User: What is the target, and where does the nanobody sit on it?

Model: It is a MIP18 family-like domain-containing protein from Bacillaceae. The site combines helical surface with a neighbouring loop. Structures and binding effects here are all computed, so treat them as plausible estimates rather than measurements.

User: Here is the target: MNVKDRIYEELKYVFDPEIGVNIVDLGLVYDVDVTEDGIARISLTFTTDDIKQQERLCAGVKFAVSSLGVMKDVEIIKKETVKWTTQMMNEELKKDLIGIN

And the starting nanobody: QVQLVESGGGSVQAGGSLRLSCAASGSISSIKSMAWFRQAPGKGREGVAVIAGGRAIYDAVKGRFTISQDNAKNTLYLQMNSLKPEDTAMYYCAAGENDYAISVSYYLKIMKYWGQGTQVTVSS

A model of the two together, with the target as the first chain:
């Protein structure tokens, strides 16, 4: 399993603080890049404009990726131009949640 | 300097219910998360549920257990319904100074304060 795949698996342990579902299944992880210097750059969007909840999620991402023990540093890139919608969720999760919306 | 004291454990028949309590005292203003963990004989300690940032996060007990908190009394609760023999374990209250949006299993690594535990025994 390459390092990007390991990062995506670890991010399944990070949950959206509003919805309570992991951020990979919600489609909040827009991109994962690892530099030659060993910096993981995680591009995120958010379900909320609440800055405190965004910071809780970002701290969770940094903690989870750092726990792999192979990165020099972890950087969060907030994709403010990307607005989250329920269409970004994986297909199985969409079936469960669209019925509630 | 936070002290955690669990209570409410005991023996119950399968299908029964128990309610665990954890009283927190001391310098609790720094606490941002509280959780229940459990350890069955011969196994590692595993996460049950955590409250952080006013949100409950659950591990493998899907729909049978409810974590809640009474801020006026600084007490954490675990309501356990439909108990099974595999729920038999020592249940530990824990508290930490972080409220990251991470799984209960990751909270095990960052909890700072631990109670002595309360035994739950579920007979078939």
């Amino acid at each position: 399993m390459n390092v990007k795949d390991r990062i995506y698996e670890e991010l399944k342990y990070v949950f959206d603080p509003e919805i309570g579902v992991n951020i990979v299944d919600l489609g909040l992880v827009y991109d994962v890049d690892v530099t030659e210097d060993g910096i993981a750059r995680i591009s995120l969007t958010f379900t909320t404009d609440d800055i405190k909840q965004q910071e809780r999620l970002c701290a969770g991402v940094k903690f989870a990726v750092s726990s792999l023990g192979v990165m020099k540093d972890v950087e969060i890139i907030k994709k403010e131009t990307v607005k989250w919608t329920t269409q970004m969720m994986n297909e199985e999760l969409k079936k469960d949640l669209i019925g509630i919306n | 300097q936070v002290q955690l004291v669990e209570s409410g454990g005991g023996s119950v028949q399968a299908g029964g219910s128990l309610r665990l309590s954890c009283a927190a005292s001391g310098s609790i203003s720094s606490i941002k998360s509280m959780a229940w963990f459990r350890q069955a004989p011969g196994k590692g300690r595993e996460g049950v549920a955590v409250i952080a940032g006013g949100r409950a996060i659950y591990d493998a007990v899907k729909g049978r257990f409810t974590i809640s908190q009474d801020n006026a009394k600084n007490t954490l609760y675990l309501q356990m319904n439909s108990l099974k023999p595999e729920d038999t374990a020592m249940y530990y209250c824990a508290a930490g100074e972080n409220d990251y949006a991470i799984s209960v299993s990751y909270y095990l690594k960052i909890m700072k304060y631990w109670g002595q535990g309360t035994q739950v025994t579920v007979s078939s």

Numbering sequentially along each chain, what touches what?

Model: The target offers helix residues E10, Y13, R56, L57, A59, G60 and F63, and the loop from V14 to G20. The binder meets them with A52, R55 and I57 in CDR2, and D99 to S103, Y106 and I110 in CDR3. This design is our first reference.

User: Binder Y106 hydrogen-bonds to target E10 and S67 and lies against E10, Y13 and F63. Does binding rise after Y106R?

Model: No, predicted binding falls sharply, and the variant cannot be placed reliably. In this design, the tyrosine's ring contacts and hydrogen bonds may be needed to settle CDR3.

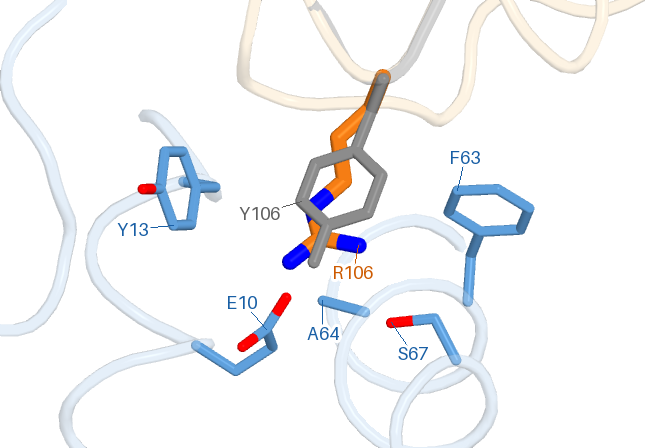
Y106R overlaid on the earlier design's pose, with the old side chain gray, the new one orange, and target residues including E10, Y13 and F63 blue. Only one of the repeated predictions is pictured each time, with dashes for its possible hydrogen bonds; the discussion ignores those that don't recur across predictions.

User: Binder I57 rests on target F15, while A101 makes backbone hydrogen bonds with F15 and R56. Is I57S+A101P favourable?

Model: Yes, it is predicted to be favourable and becomes the reference. S57 has no lasting contact. P101 keeps the F15 bond, loses the R56 bond and nestles against target P17, R56 and L57. Binder A52 also loses its bond to R56, and I102 leaves target G60. Proline may stiffen the loop while filling a hollow, but neither change is tested alone.

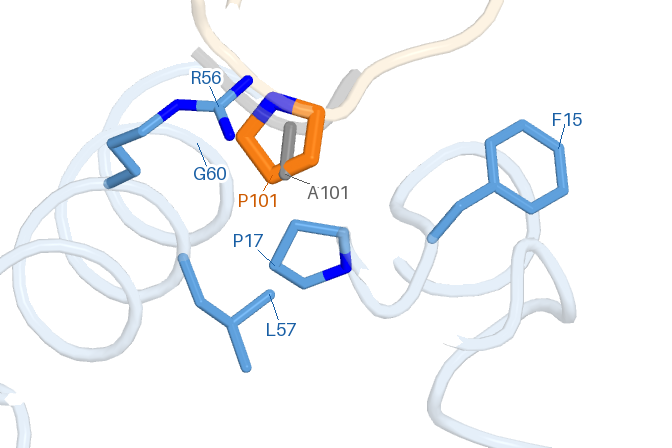
A101P with target F15, P17, R56 and L57.

User: Binder P101 now touches target F15, P17, R56 and L57. Rate P101L as positive, negative or null for affinity.

Model: Strongly negative, by prediction. Leucine keeps the same backbone bond and the same neighbours, so the contacts do not explain the drop.

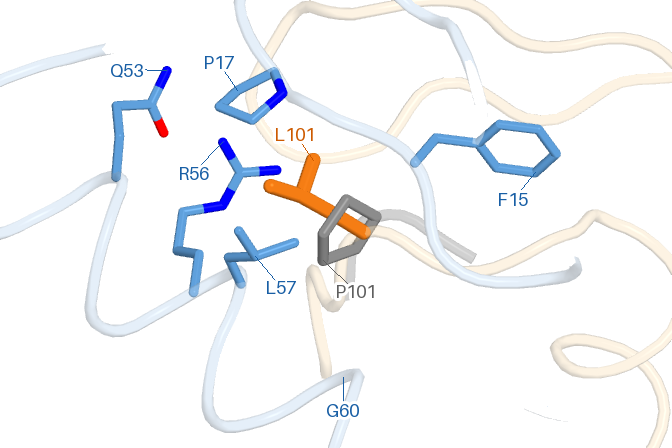
P101L with target F15, P17, R56 and L57.

User: Binder D99 meets target R56 through a salt bridge, packing and a backbone hydrogen bond. How should D99S rank?

Model: Below the reference in predicted binding. Serine retains only the backbone bond. Removing a negative charge beside the arginine is a plausible cause.

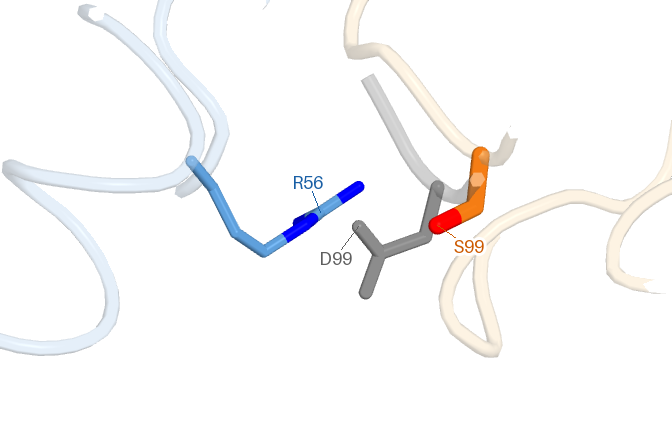
D99S with target R56.

User: Binder D99 pairs with target R56, and Y106 bonds to E10 while touching Y13 and F63. Does binding rise after D99E+Y106T?

Model: No, it is expected to fall. E99 keeps just the backbone bond to R56, and T106 only grazes Y13 and F63. Threonine is probably too short to reach E10, though this pair alone cannot assign the blame.

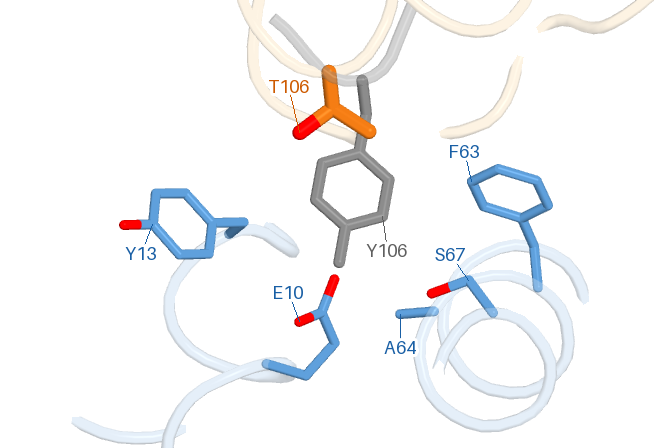
Y106T with target E10, Y13 and F63.

User: Is D99E by itself, replacing the aspartate that bridges to target R56, favourable?

Model: It is predicted to be neutral, so D99 stays. Glutamate loses the salt bridge and packing just as serine does, so keeping a negative charge nearby may be enough. This also points to Y106T as the costly half of the previous pair.

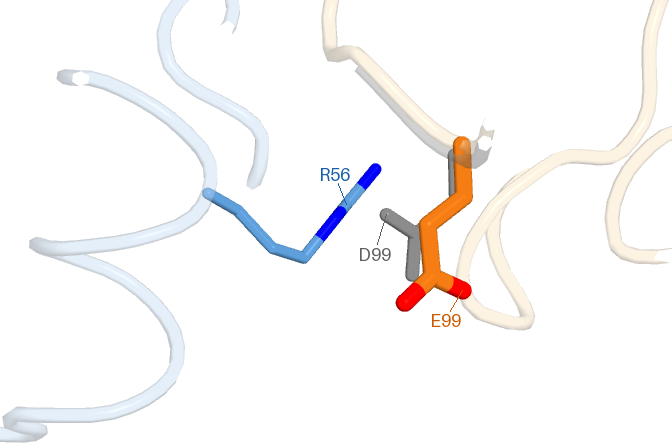
D99E with target R56.

User: Binder Y100 covers target A59, G60 and F63, while I102 brushes Y13, V14, F15 and F63. How would you rate Y100H+I102E?

Model: Strongly negative for predicted affinity, with no dependable binding position. A smaller, more polar ring and a new charge both seem poorly suited to this largely nonpolar patch. Either or both could be responsible.

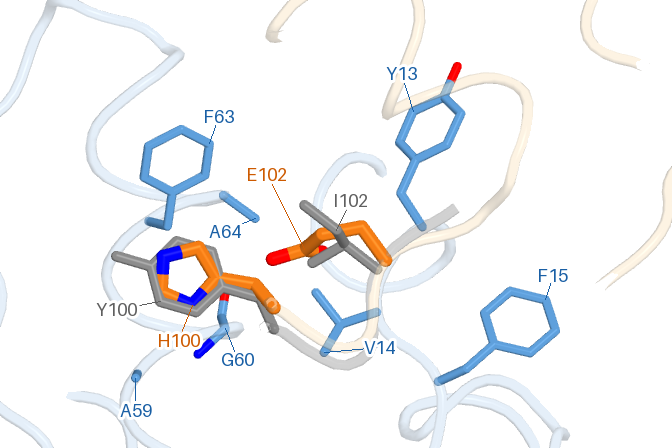
Y100H+I102E with target Y13, V14, F15, A59, G60 and F63.

User: Binder R55 lies on target P17 and bonds to the E18 backbone. Binder S103 shares a backbone bond with Y13 and touches F15. Where does R55T+S103R rank?

Model: Level with the reference, by prediction, so neither is kept. T55 hardly reaches P17. R103 preserves the backbone bond and leans on Y13, and binder I102 regains target G60. Both sites may be tolerant, or a gain may offset a loss.

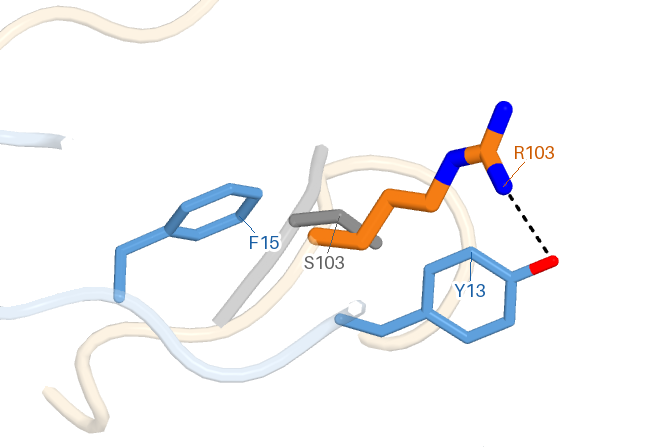
S103R with target Y13 and F15.

User: Does binding rise after Y100S, which replaces the binder's ring over target A59, G60 and F63?

Model: No, computed binding falls steeply, and the nanobody's placement becomes uncertain. Alanine and glycine leave a shallow surface beside F63 that a broad ring can cover and serine cannot. That suggests Y100 is an anchor.

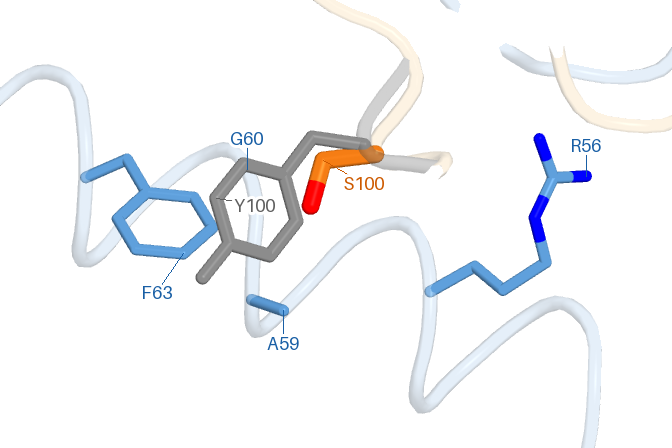
Y100S with target A59, G60 and F63.

User: Binder R55 contacts target P17 and the E18 backbone. Is R55K a favourable change?

Model: Neither favourable nor harmful in the prediction, and R55 stays. Lysine bonds to the P17 backbone instead, while binder S103 slips off target F15. This loop edge appears undemanding.

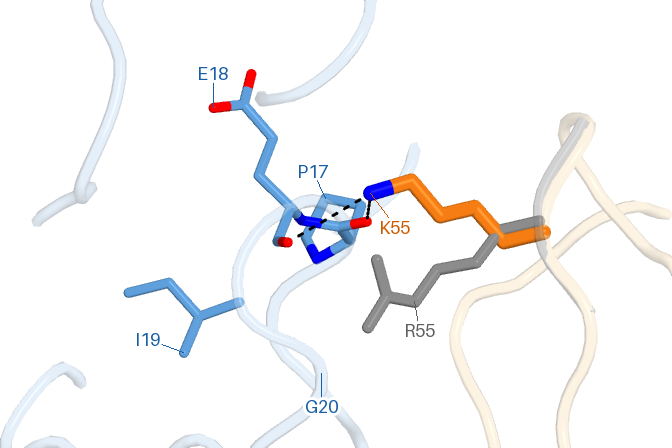
R55K with target P17 and E18.

User: Binder P101 bonds to target F15 and sits against P17, R56 and L57. What rating does P101D get?

Model: Negative for affinity, most likely, going by the prediction. Aspartate keeps the F15 bond and P17 contact and forms a salt bridge with R56, but no longer packs against R56 or L57. Binder R55 also ends up near target R56, pairing like charges. The new bridge apparently cannot repay those costs.

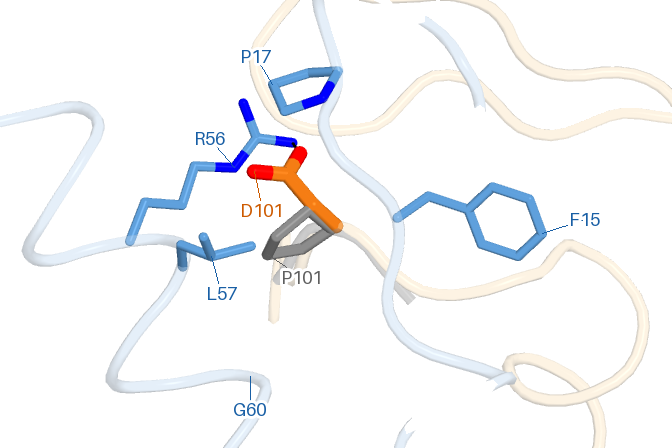
P101D with target F15, P17, R56 and L57.

User: How should P101Y rank, in that same spot among target F15, P17, R56 and L57?

Model: Level with the reference in modelled binding, so proline remains. Tyrosine keeps all those contacts, reaches target Q53 and hydrogen-bonds to R56. These additions may compensate for losing proline's rigidity, which leucine cannot do. Size alone evidently does not decide this position.

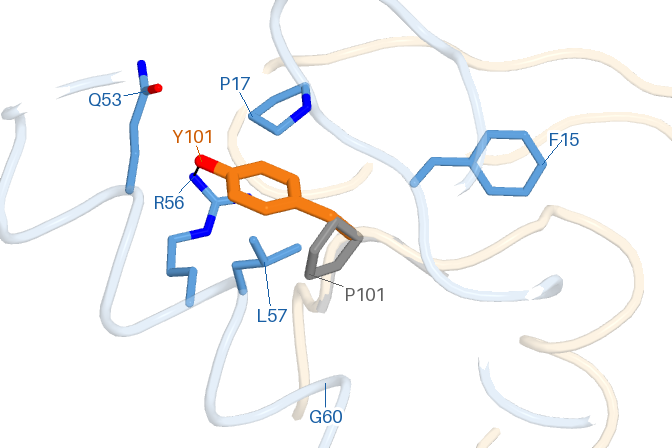
P101Y with target F15, P17, Q53, R56 and L57.

User: In the current reference, binder Y106 bonds to target E10 and touches Y13 and F63. Does binding rise after Y106R here?

Model: Yes, predicted binding rises, and this becomes the reference. Arginine gives up F63 but forms a salt bridge with E10 and lies along Y13, suiting an acid beside an aromatic ring. The same change is very damaging in the starting design, so its value depends on I57S+A101P. Perhaps the proline steadies CDR3 enough to make the tyrosine dispensable.

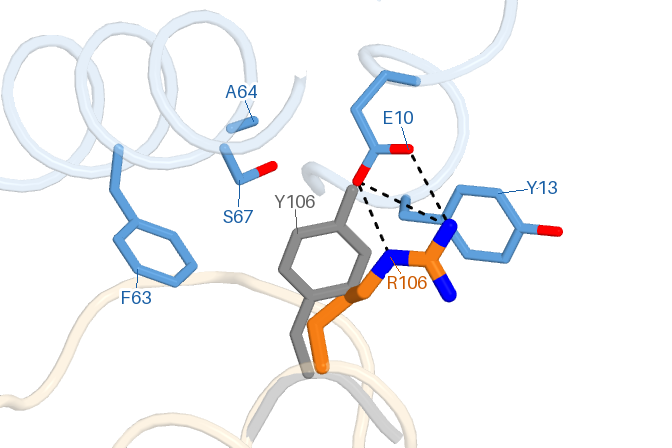
Y106R with target E10, Y13 and F63.

User: Binder A52 skims target R56, and S103 bonds to the Y13 backbone while touching Y13 and F15. Is A52Y+S103L favourable?

Model: No, the prediction is unfavourable. Y52 makes only glancing contact with F15, and L103 keeps serine's contacts. Binder I102 gains target V14, but R106 loses Y13. The added bulk may nudge the loop, though neither change can be singled out.

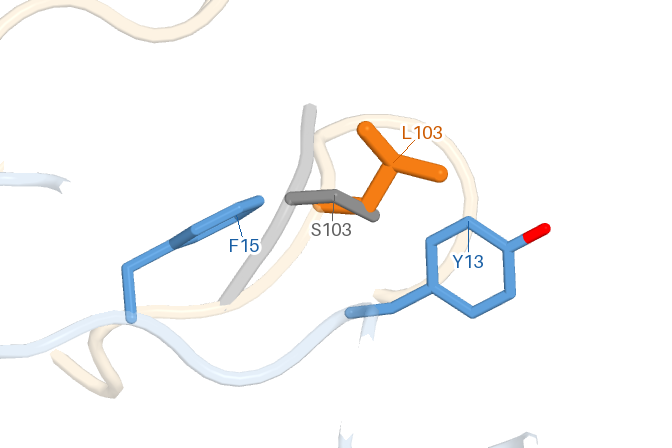
S103L with target Y13 and F15.

User: Binder R55 now bonds to the backbones of target P17 and E18 and rests on P17. Rate R55G.

Model: Null for predicted affinity, so it is not kept. Glycine makes no persistent contact. Together with the lysine and threonine variants, this suggests that R55's contacts contribute little.

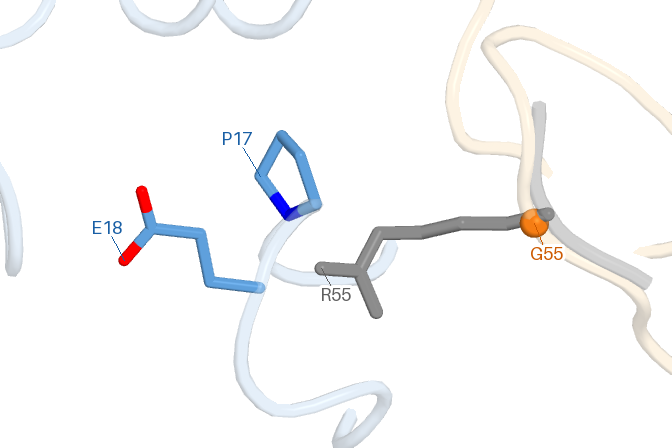
R55G with target P17 and E18.

User: Binder I110 leans on target F63. Where does I110V rank?

Model: Above the reference in predicted binding, and it takes over that role. Valine still touches F63, and binder I102 now packs against target V14. One carbon fewer may let the loop settle more closely.

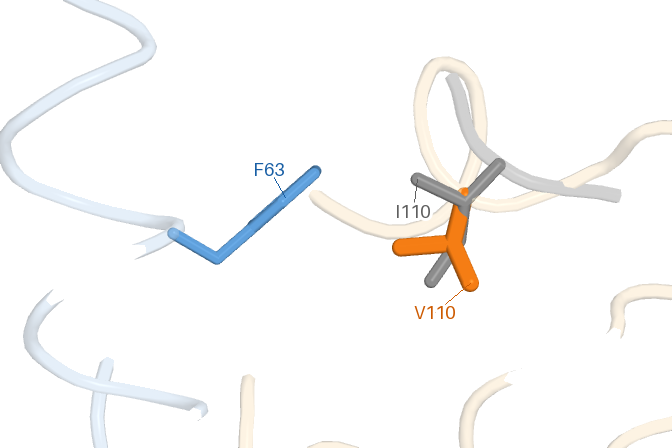
I110V with target F63.

User: Binder D99 bridges to target R56, and S103 contacts Y13 and F15. Does binding rise after D99E+S103Y?

Model: No, it is predicted to fall. E99 again keeps only its backbone bond, and Y103 adds no contacts beyond serine's. D99E is neutral on an earlier reference, which casts suspicion on the tyrosine, but effects can shift with the background.

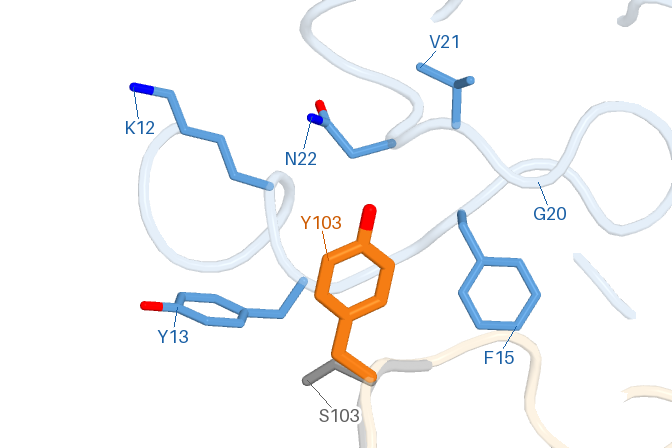
S103Y with target Y13, F15 and nearby residues.

User: Which design is best overall?

Model: The one carrying I57S+A101P+Y106R+I110V, predicted to bind far better than the start, with a confidently modelled interface.

Its sequence is: QVQLVESGGGSVQAGGSLRLSCAASGSISSIKSMAWFRQAPGKGREGVAVIAGGRASYDAVKGRFTISQDNAKNTLYLQMNSLKPEDTAMYYCAAGENDYPISVSRYLKVMKYWGQGTQVTVSS

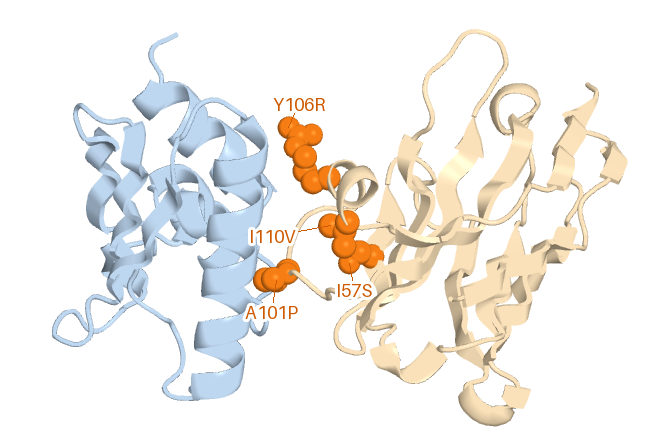
The whole final complex, with the target pale blue, the binder pale orange and side chains that differ from the start as orange spheres.

User: What does this target want from a binder?

Model: The predictions favour an interface carried by CDR3, with backbone hydrogen bonds from binder 99, 101 and 103 to target R56, F15 and Y13, respectively. In the middle, they favour tyrosine at binder 100 over target A59, G60 and F63, and proline at 101 against P17, R56 and L57, where tyrosine does about as well. Nonpolar I102 covers target V14 and F63, and valine beats isoleucine at binder 110 beside F63.

At the flanks, they favour complementary charges: an acid at binder 99 near target R56, and arginine at 106 facing E10, though the arginine helps only with I57S+A101P present. Serine suffices at binder 103, and 55 tolerates quite different side chains.

They disfavour serine at binder 99 or 100, leucine or aspartate at 101, and probably threonine at 106. Extra polarity at 100 and 102, and bulky nonpolar groups at 52 and 103, also look risky, although that evidence comes from paired changes.